Interviewer: The target is a SpoIIAA-like protein from Alkalimarinus: MSEVLNEKYTIRPAHDILYVSLAGSWSPNDTLRFLTDYKRQVSKYFAQEWACVMQLSELEMLIEEDFQIETFKALNTWGFIKGMGAMAIIVGHENRDHLLFQFEEILKGKQPFQTSVFRSNEEADAWLRLRGFKAKLLAEEYGALQFGS

The starting binder is: MFEFLKFFLLGRLSKEEKVEEAKEALEEAKDKSDSDFEEIEDYVILLLSFILGDNFDFLEKYRELKKSKNREAIPKFARDALDKVIESGIISS

Computed backbone of the complex, before any changes:
Amino acid sequence: MSEVLNEKYTIRPAHDILYVSLAGSWSPNDTLRFLTDYKRQVSKYFAQEWACVMQLSELEMLIEEDFQIETFKALNTWGFIKGMGAMAIIVGHENRDHLLFQFEEILKGKQPFQTSVFRSNEEADAWLRLRGFKAKLLAEEYGALQFGS
Amino acid sequence: MFEFLKFFLLGRLSKEEKVEEAKEALEEAKDKSDSDFEEIEDYVILLLSFILGDNFDFLEKYRELKKSKNREAIPKFARDALDKVIESGIISS
Repeated sequence: MSEVLNEKYTIRPAHDILYVSLAGSWSPNDTLRFLTDYKRQVSKYFAQEWACVMQLSELEMLIEEDFQIETFKALNTWGFIKGMGAMAIIVGHENRDHLLFQFEEILKGKQPFQTSVFRSNEEADAWLRLRGFKAKLLAEEYGALQFGS
Repeated sequence: MFEFLKFFLLGRLSKEEKVEEAKEALEEAKDKSDSDFEEIEDYVILLLSFILGDNFDFLEKYRELKKSKNREAIPKFARDALDKVIESGIISS
């Protein structure tokens, strides 16, 4: 299993789920690198329906807000075209108004995939299991998978 | 090739630029292998989804067509959607 790991994001495919975490403040260049890596991971590992888990608790800011919102909307639409059936968003206990608004705007409106917001990985995984995705990972299992890559 | 840059800037293209890009991509698709062909088709559908705005039914129908083995239906689906956008005046009313 090949994962992407750096200070601004991680992208880890596991079964039929793409686990993504975002951190820090993002310039448009940070988003461009993320798009490239995200698309590459999806194309390499998923041939059938899959789901995305987006861990946002360490994300601080998206610079050039309107551009970033449109860019993430495009990524989510592309993801659906490539088989994404659900997206779980994980926010920390600290929900900044601007960041929450940005991601609500990205996901608002009619979407052809299911979306929901959670406070923990465990809640997101349980929700995805109800939708038929192979999300049986506990917190300790996440650590074990991370080690094995 | 600027495929990932075009994707990145997709929200910045004018509606007319999106239409022209879709026309060019559909012409390019006629002569491509299966793997390249699918990537070009996905790009065209992405362009059209941004033009349409309320794109839930459009995207869902496309994904159902991709699951079928009727690959010949996809170029017609994309062409019909493009023609509808042009004829309705969404771009050049």

Every structure and binding effect we discuss is a computational prediction, not a measurement.

Interviewer: Is the binder worse after Asp42→Trp and Arg63→Gln?

Designer: Yes, it is predicted to bind far worse. In helix 3, Asp42 packs on target Ile81 and forms a salt bridge with Lys82. In helix 4, Arg63 pairs with target Glu49 and hydrogen-bonds to the backbone of Phe80 and Met84. The candidate has no reliable pose. Losing those charges may explain it, but neither swap is isolated.

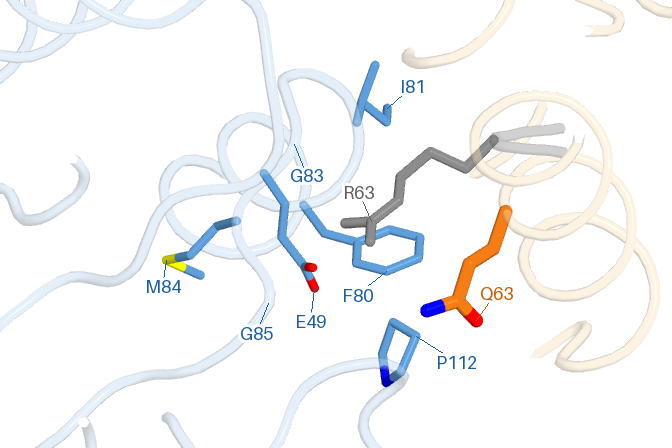
Arg63→Gln overlaid on the earlier pose near target Glu49, Phe80 and Met84, with the old side chain gray, the new one orange and target residues blue. The close-ups each come from a single predicted structure, whose polar contacts are dashed; a bond that most other predictions lack is treated as absent in the text.

Interviewer: Is Glu39→Gln deleterious to binding?

Designer: Yes, binding is predicted to weaken, and the pose becomes uncertain. Glu39, in helix 3, forms a salt bridge with target Lys82. Glutamine is similar in size but neutral, so the charge probably matters.

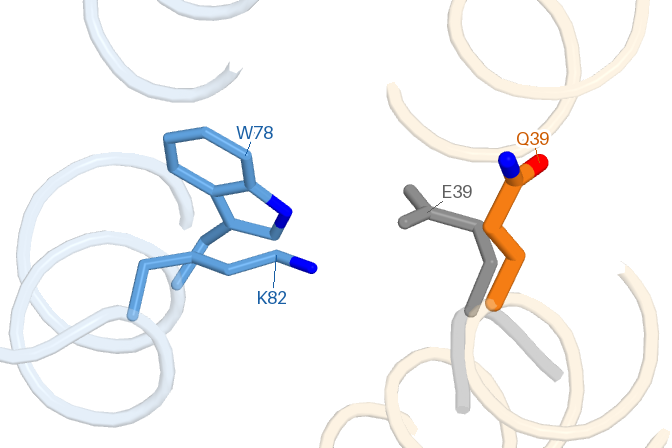
Glu39→Gln near target Trp78 and Lys82.

Interviewer: Would I regret ordering Leu10→Ile?

Designer: No, predicted binding improves. Either side chain at this helix 1 position only grazes target Ala74, so the contacts don't explain the gain. This candidate becomes the running best.

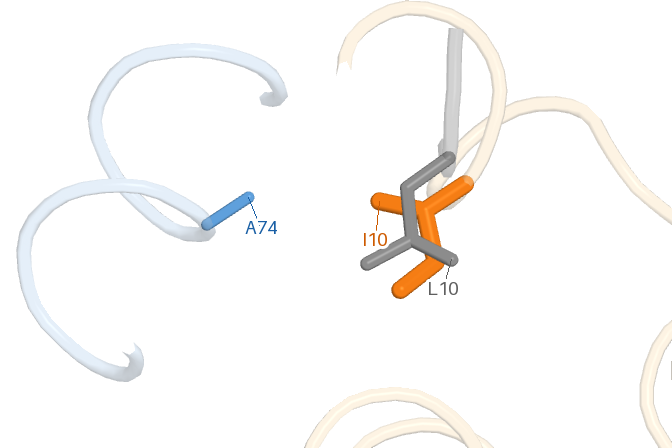
Leu10→Ile beside target Ala74.

Interviewer: Would Arg12→Tyr with Ser49→Ala leave binding unaffected?

Designer: No, predicted binding drops sharply. Arg12, in helix 1, rests against target Phe67, while Ser49, in helix 3, just brushes target Thr77. With no dependable pose afterward, I can't divide the blame.

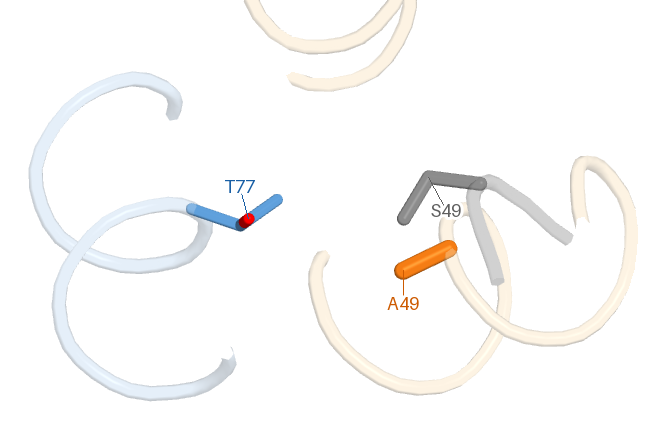
Ser49→Ala overlaid on the earlier pose beside target Thr77.

Interviewer: Up, down or flat for Arg12→Tyr with Asp54→Tyr?

Designer: Down, in the prediction, and the placement is again uncertain. Binder Asp54 sits in a loop without lasting target contact. That casts suspicion on replacing Arg12 next to target Phe67, though the loop swap could also matter.

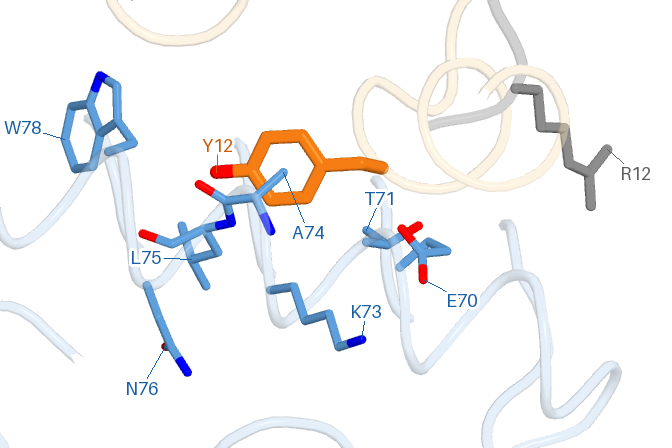
Arg12→Tyr overlaid on the earlier pose, with target residues including Glu70, Lys73 and Ala74.

Interviewer: Does Arg12→Tyr with Phe56→Ala make a worse binder than the running best?

Designer: Yes, far worse by prediction, with no settled pose. Phe56, in helix 4, lies against the target loop at Lys110, Gln111 and Pro112. Tyr12 is common to these last three setbacks, so perhaps its rigid ring is a poor substitute for flexible, charged arginine, but it never appears alone.

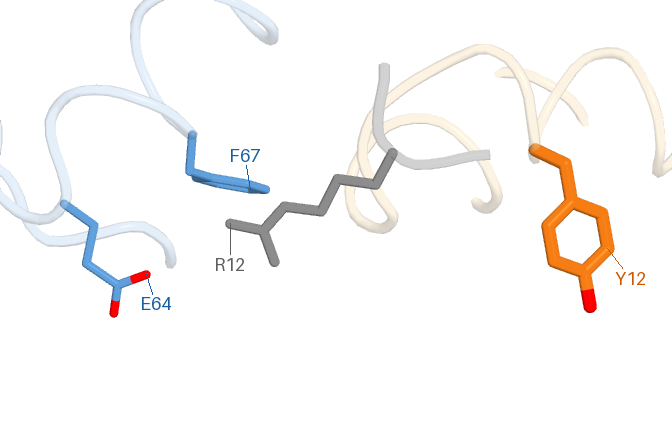
Arg12→Tyr overlaid on the earlier pose near target Glu64 and Phe67.

Interviewer: Is Phe56→Ala with Glu60→Ile deleterious?

Designer: No, it is predicted to be highly advantageous. Ala56 still meets the same target loop. Further along helix 4, Glu60 hardly reaches target Phe80 and Pro112, whereas Ile60 packs against both. Binder Leu59 also gains contact with Pro112, and binder Asp57 forms a salt bridge with target Lys110. Plausibly, less bulk at 56 and a hydrophobic side chain at 60 let the helix fit this nonpolar patch better. Both swaps join the running best.

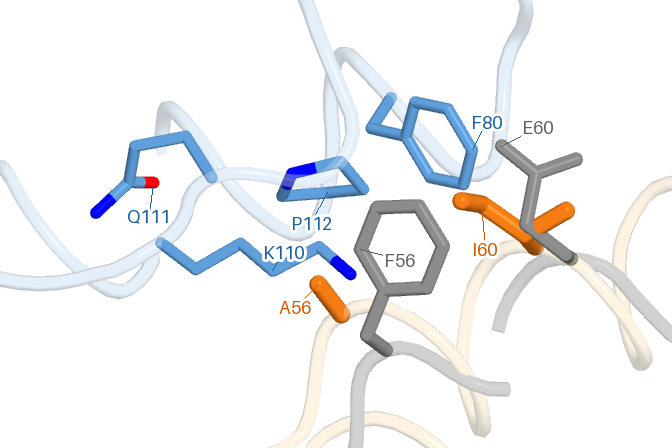
Phe56→Ala and Glu60→Ile against target Phe80, Lys110, Gln111 and Pro112.

Interviewer: Would I regret ordering Gly11→Tyr with Glu39→Trp?

Designer: Probably, since predicted binding gets much worse and no convincing pose emerges. Gly11, in helix 1, skims target Glu70, where a ring might not fit. Tryptophan at 39 also cannot keep the salt bridge to target Lys82.

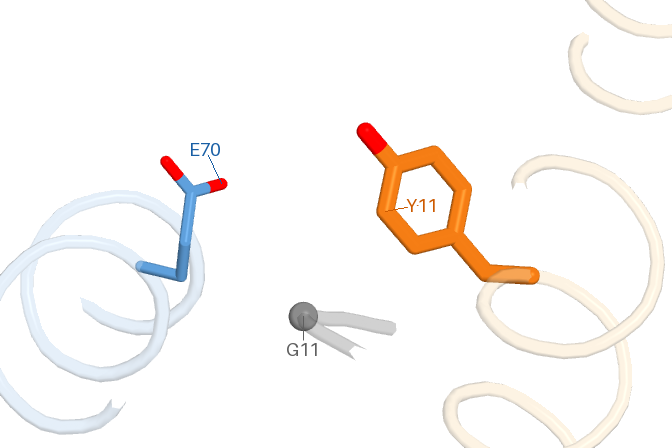
Gly11→Tyr overlaid on the earlier pose beside target Glu70.

Interviewer: Is it true that Glu39→Met with Leu59→Ser leaves binding unchanged?

Designer: No, it is expected to fall steeply. Leu59, in helix 4, nestles among target Thr77, Phe80, Ile81 and Pro112. Small, polar serine would probably leave that space unfilled, and methionine gives up the charge pairing with target Lys82. Without a trustworthy pose, either remains a suspect.

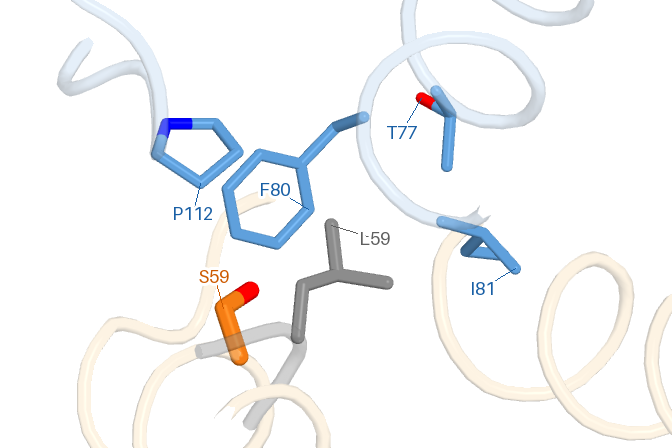
Leu59→Ser overlaid on the earlier pose among target Thr77, Phe80, Ile81 and Pro112.

Interviewer: Up, down or flat for Phe50→Lys with Ile60→Glu?

Designer: Far down, as modelled. Phe50, in helix 3, packs on target Lys73 and Ala74; lysine trades that for a salt bridge with target Glu70. Glu60 keeps target Phe80 but loses Pro112, as does binder Leu59. Binder Leu46 moves from target Ala74 to Trp78 and Ile81, and binder Lys66 loses its hydrogen bond to Ile81's backbone. The new charge pair apparently cannot repay those losses.

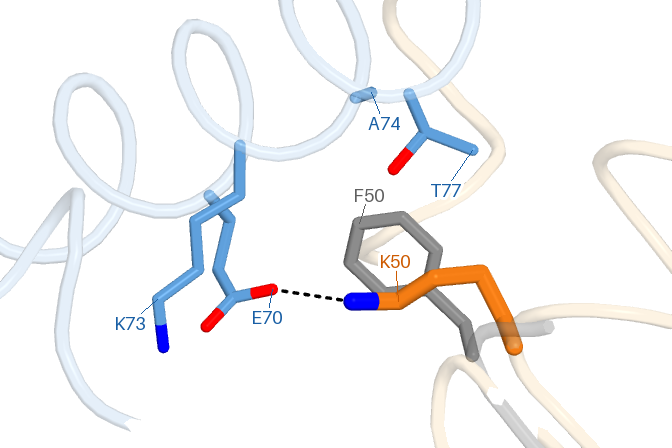
Phe50→Lys near target Glu70, Lys73, Ala74 and Thr77.

Interviewer: Is the binder worse after Phe8→Asn?

Designer: No, it is predicted to bind about the same. In helix 1, Phe8 touches target Leu32 and Phe67, and asparagine keeps only Leu32. A salt bridge that the running best makes between binder Arg12 and target Glu64 also disappears. These contacts seem dispensable, but the swap isn't kept.

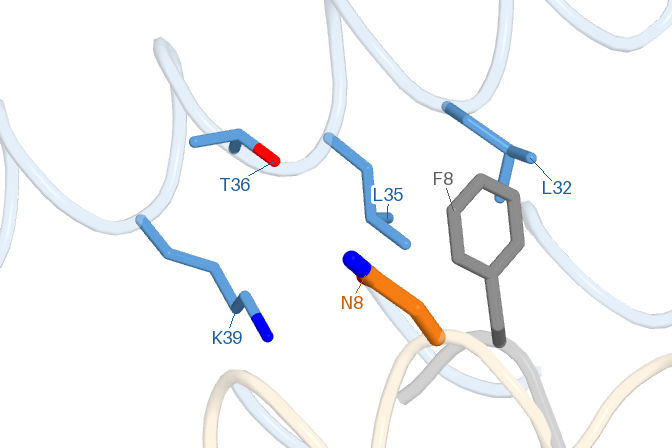
Phe8→Asn near target Leu32, Leu35, Thr36 and Lys39, with the old binder overlaid on the new pose.

Interviewer: Is Asp83→Asn deleterious?

Designer: No, it is neutral in the prediction. Neither residue at this helix 5 position makes sustained contact with the target, which is probably why the charge matters little. The running best stands.

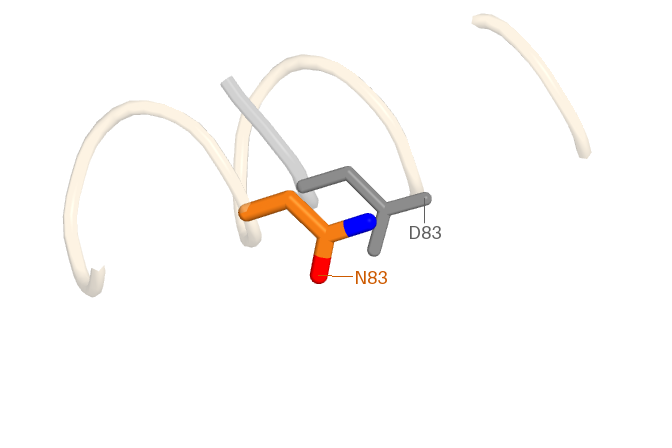
Asp83→Asn, with no target residue close enough to draw.

Interviewer: Are Ala56→Asp and Ile60→Gly swaps I'd regret ordering?

Designer: Probably; computed binding is much worse, and the pose is unresolved. Aspartate brings a charge to where alanine fits against the target's Lys110 to Pro112 loop. Glycine removes the side chain covering target Phe80 and Pro112, and may loosen the helix too.

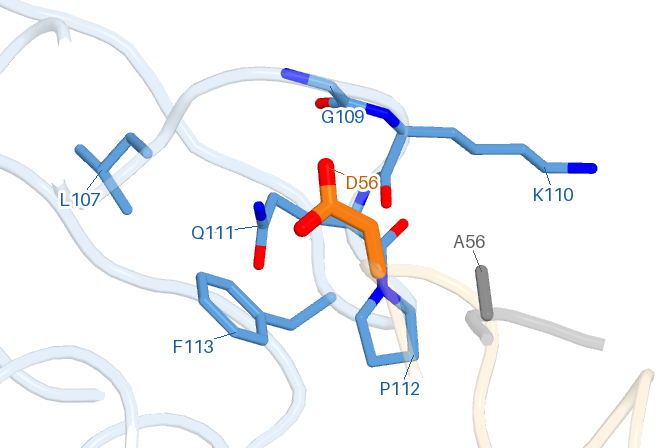
Ala56→Asp overlaid on the earlier pose beside target Lys110, Gln111 and Pro112.

Interviewer: Would Arg12→Lys with Leu59→His leave binding unaffected?

Designer: No, a large drop is predicted, with no clear placement. Arg12 contacts target Glu64 and Phe67, and lysine at least preserves its charge. I suspect histidine more, as a polar ring in leucine's largely hydrophobic site, but the pair can't establish that.

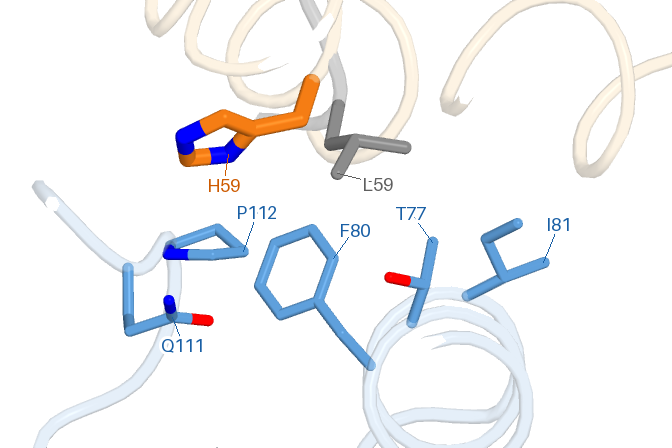
Leu59→His overlaid on the earlier pose near target Thr77, Phe80, Ile81 and Pro112.

Interviewer: Up, down or flat for Leu46→Val with Leu59→Lys?

Designer: Steeply down in the prediction, again without a firm pose. Leu46, in helix 3, packs on target Ala74 and Thr77, which shorter valine may struggle to reach. Lysine at 59 would put a charge against target Phe80 and Ile81.

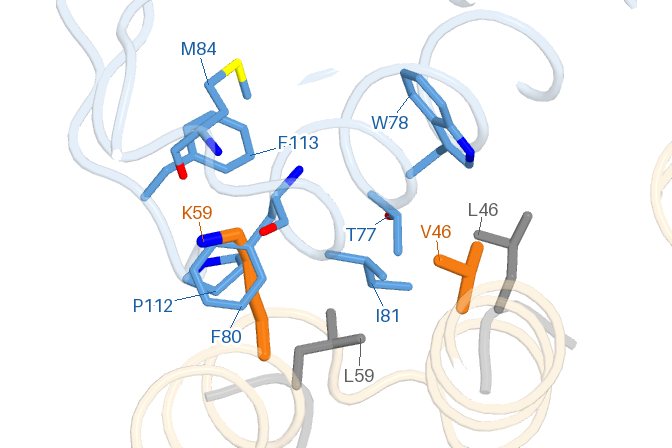
Leu46→Val and Leu59→Lys overlaid on the earlier pose near target Thr77, Trp78, Phe80 and Ile81.

Interviewer: Does Leu59→Arg alone make a worse binder?

Designer: Yes, it is predicted to bind far worse, and no credible pose results. This isolates position 59. The site formed by target Thr77, Phe80, Ile81 and Pro112 seems to need a hydrophobic occupant, which also fits the serine, histidine and lysine candidates.

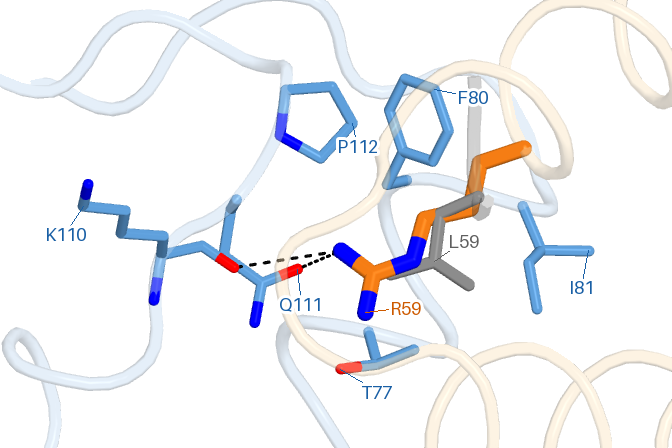
Leu59→Arg near target Thr77, Phe80, Ile81 and Pro112.

Interviewer: Is Phe7→Ile with Lys66→Leu deleterious?

Designer: No, it is predicted to be advantageous, and the pose shifts. In helix 1, Phe7 contacts target Leu35, Lys39, Ala74, Leu75 and Trp78; Ile7 instead lies on Leu32, Leu35, Thr36 and Lys39. In helix 4, Lys66 hydrogen-bonds to the backbone of target Ile81 but sits near the like charge of Lys82. Leucine only brushes Ile81, losing the bond but presumably easing the repulsion.

Binder Phe4, Leu46 and Ser49 gain contacts with target Arg33, Lys39 and Ala74, respectively. Binder Phe8 and Arg12 leave target Phe67, and Arg12 parts from Glu64. Neither swap can take sole credit, and both are kept.

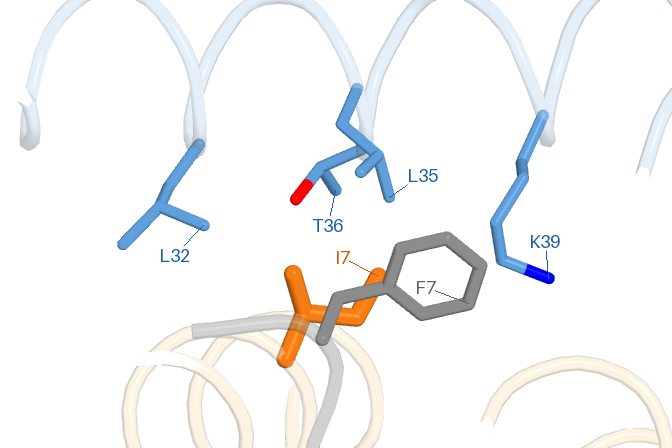
Phe7→Ile against target Leu32, Leu35, Thr36 and Lys39, with the old binder overlaid on the new pose.

Interviewer: Which design is best overall?

Designer: That last candidate, carrying Phe7→Ile, Leu10→Ile, Phe56→Ala, Glu60→Ile and Lys66→Leu. It is predicted to bind far better than the start, with a confidently modelled interface.

Its sequence is: MFEFLKIFLIGRLSKEEKVEEAKEALEEAKDKSDSDFEEIEDYVILLLSFILGDNADFLIKYRELLKSKNREAIPKFARDALDKVIESGIISS

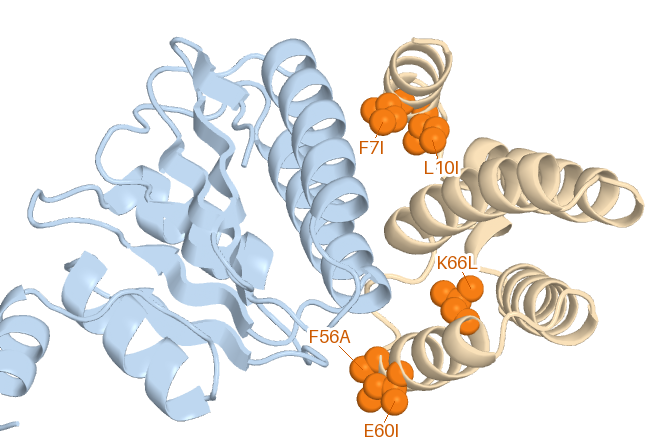
The whole final complex, with the target pale blue, the binder pale orange and side chains that differ from the start as orange spheres.

Interviewer: What does this target want from a binder?

Designer: The predictions favor hydrophobic coverage of target Thr77, Phe80, Ile81 and Pro112. Binder Leu59 is central, supported by small Ala56 and nonpolar Ile60, with Ile45, Tyr62 and Arg63 against Ile81. Arg63 also hydrogen-bonds to Phe80's backbone.

Elsewhere, binder Ile7 and Leu46 cover the area around target Leu35, while binder Ser49 and Phe50 sit by target Ala74. Acidic side chains suit the target's lysines: binder Glu3 pairs with Lys39, and binder Asp42 with Lys39 and Lys82. Binder Glu39 is worth keeping too, although its salt bridge is absent from the final pose.

The clearest things to avoid are a charged or polar residue at binder position 59 and neutralizing Glu39. Tyrosine at 12, and exchanging the packing at 50 and 60 for charges, are also disfavored, though that evidence comes only from paired swaps.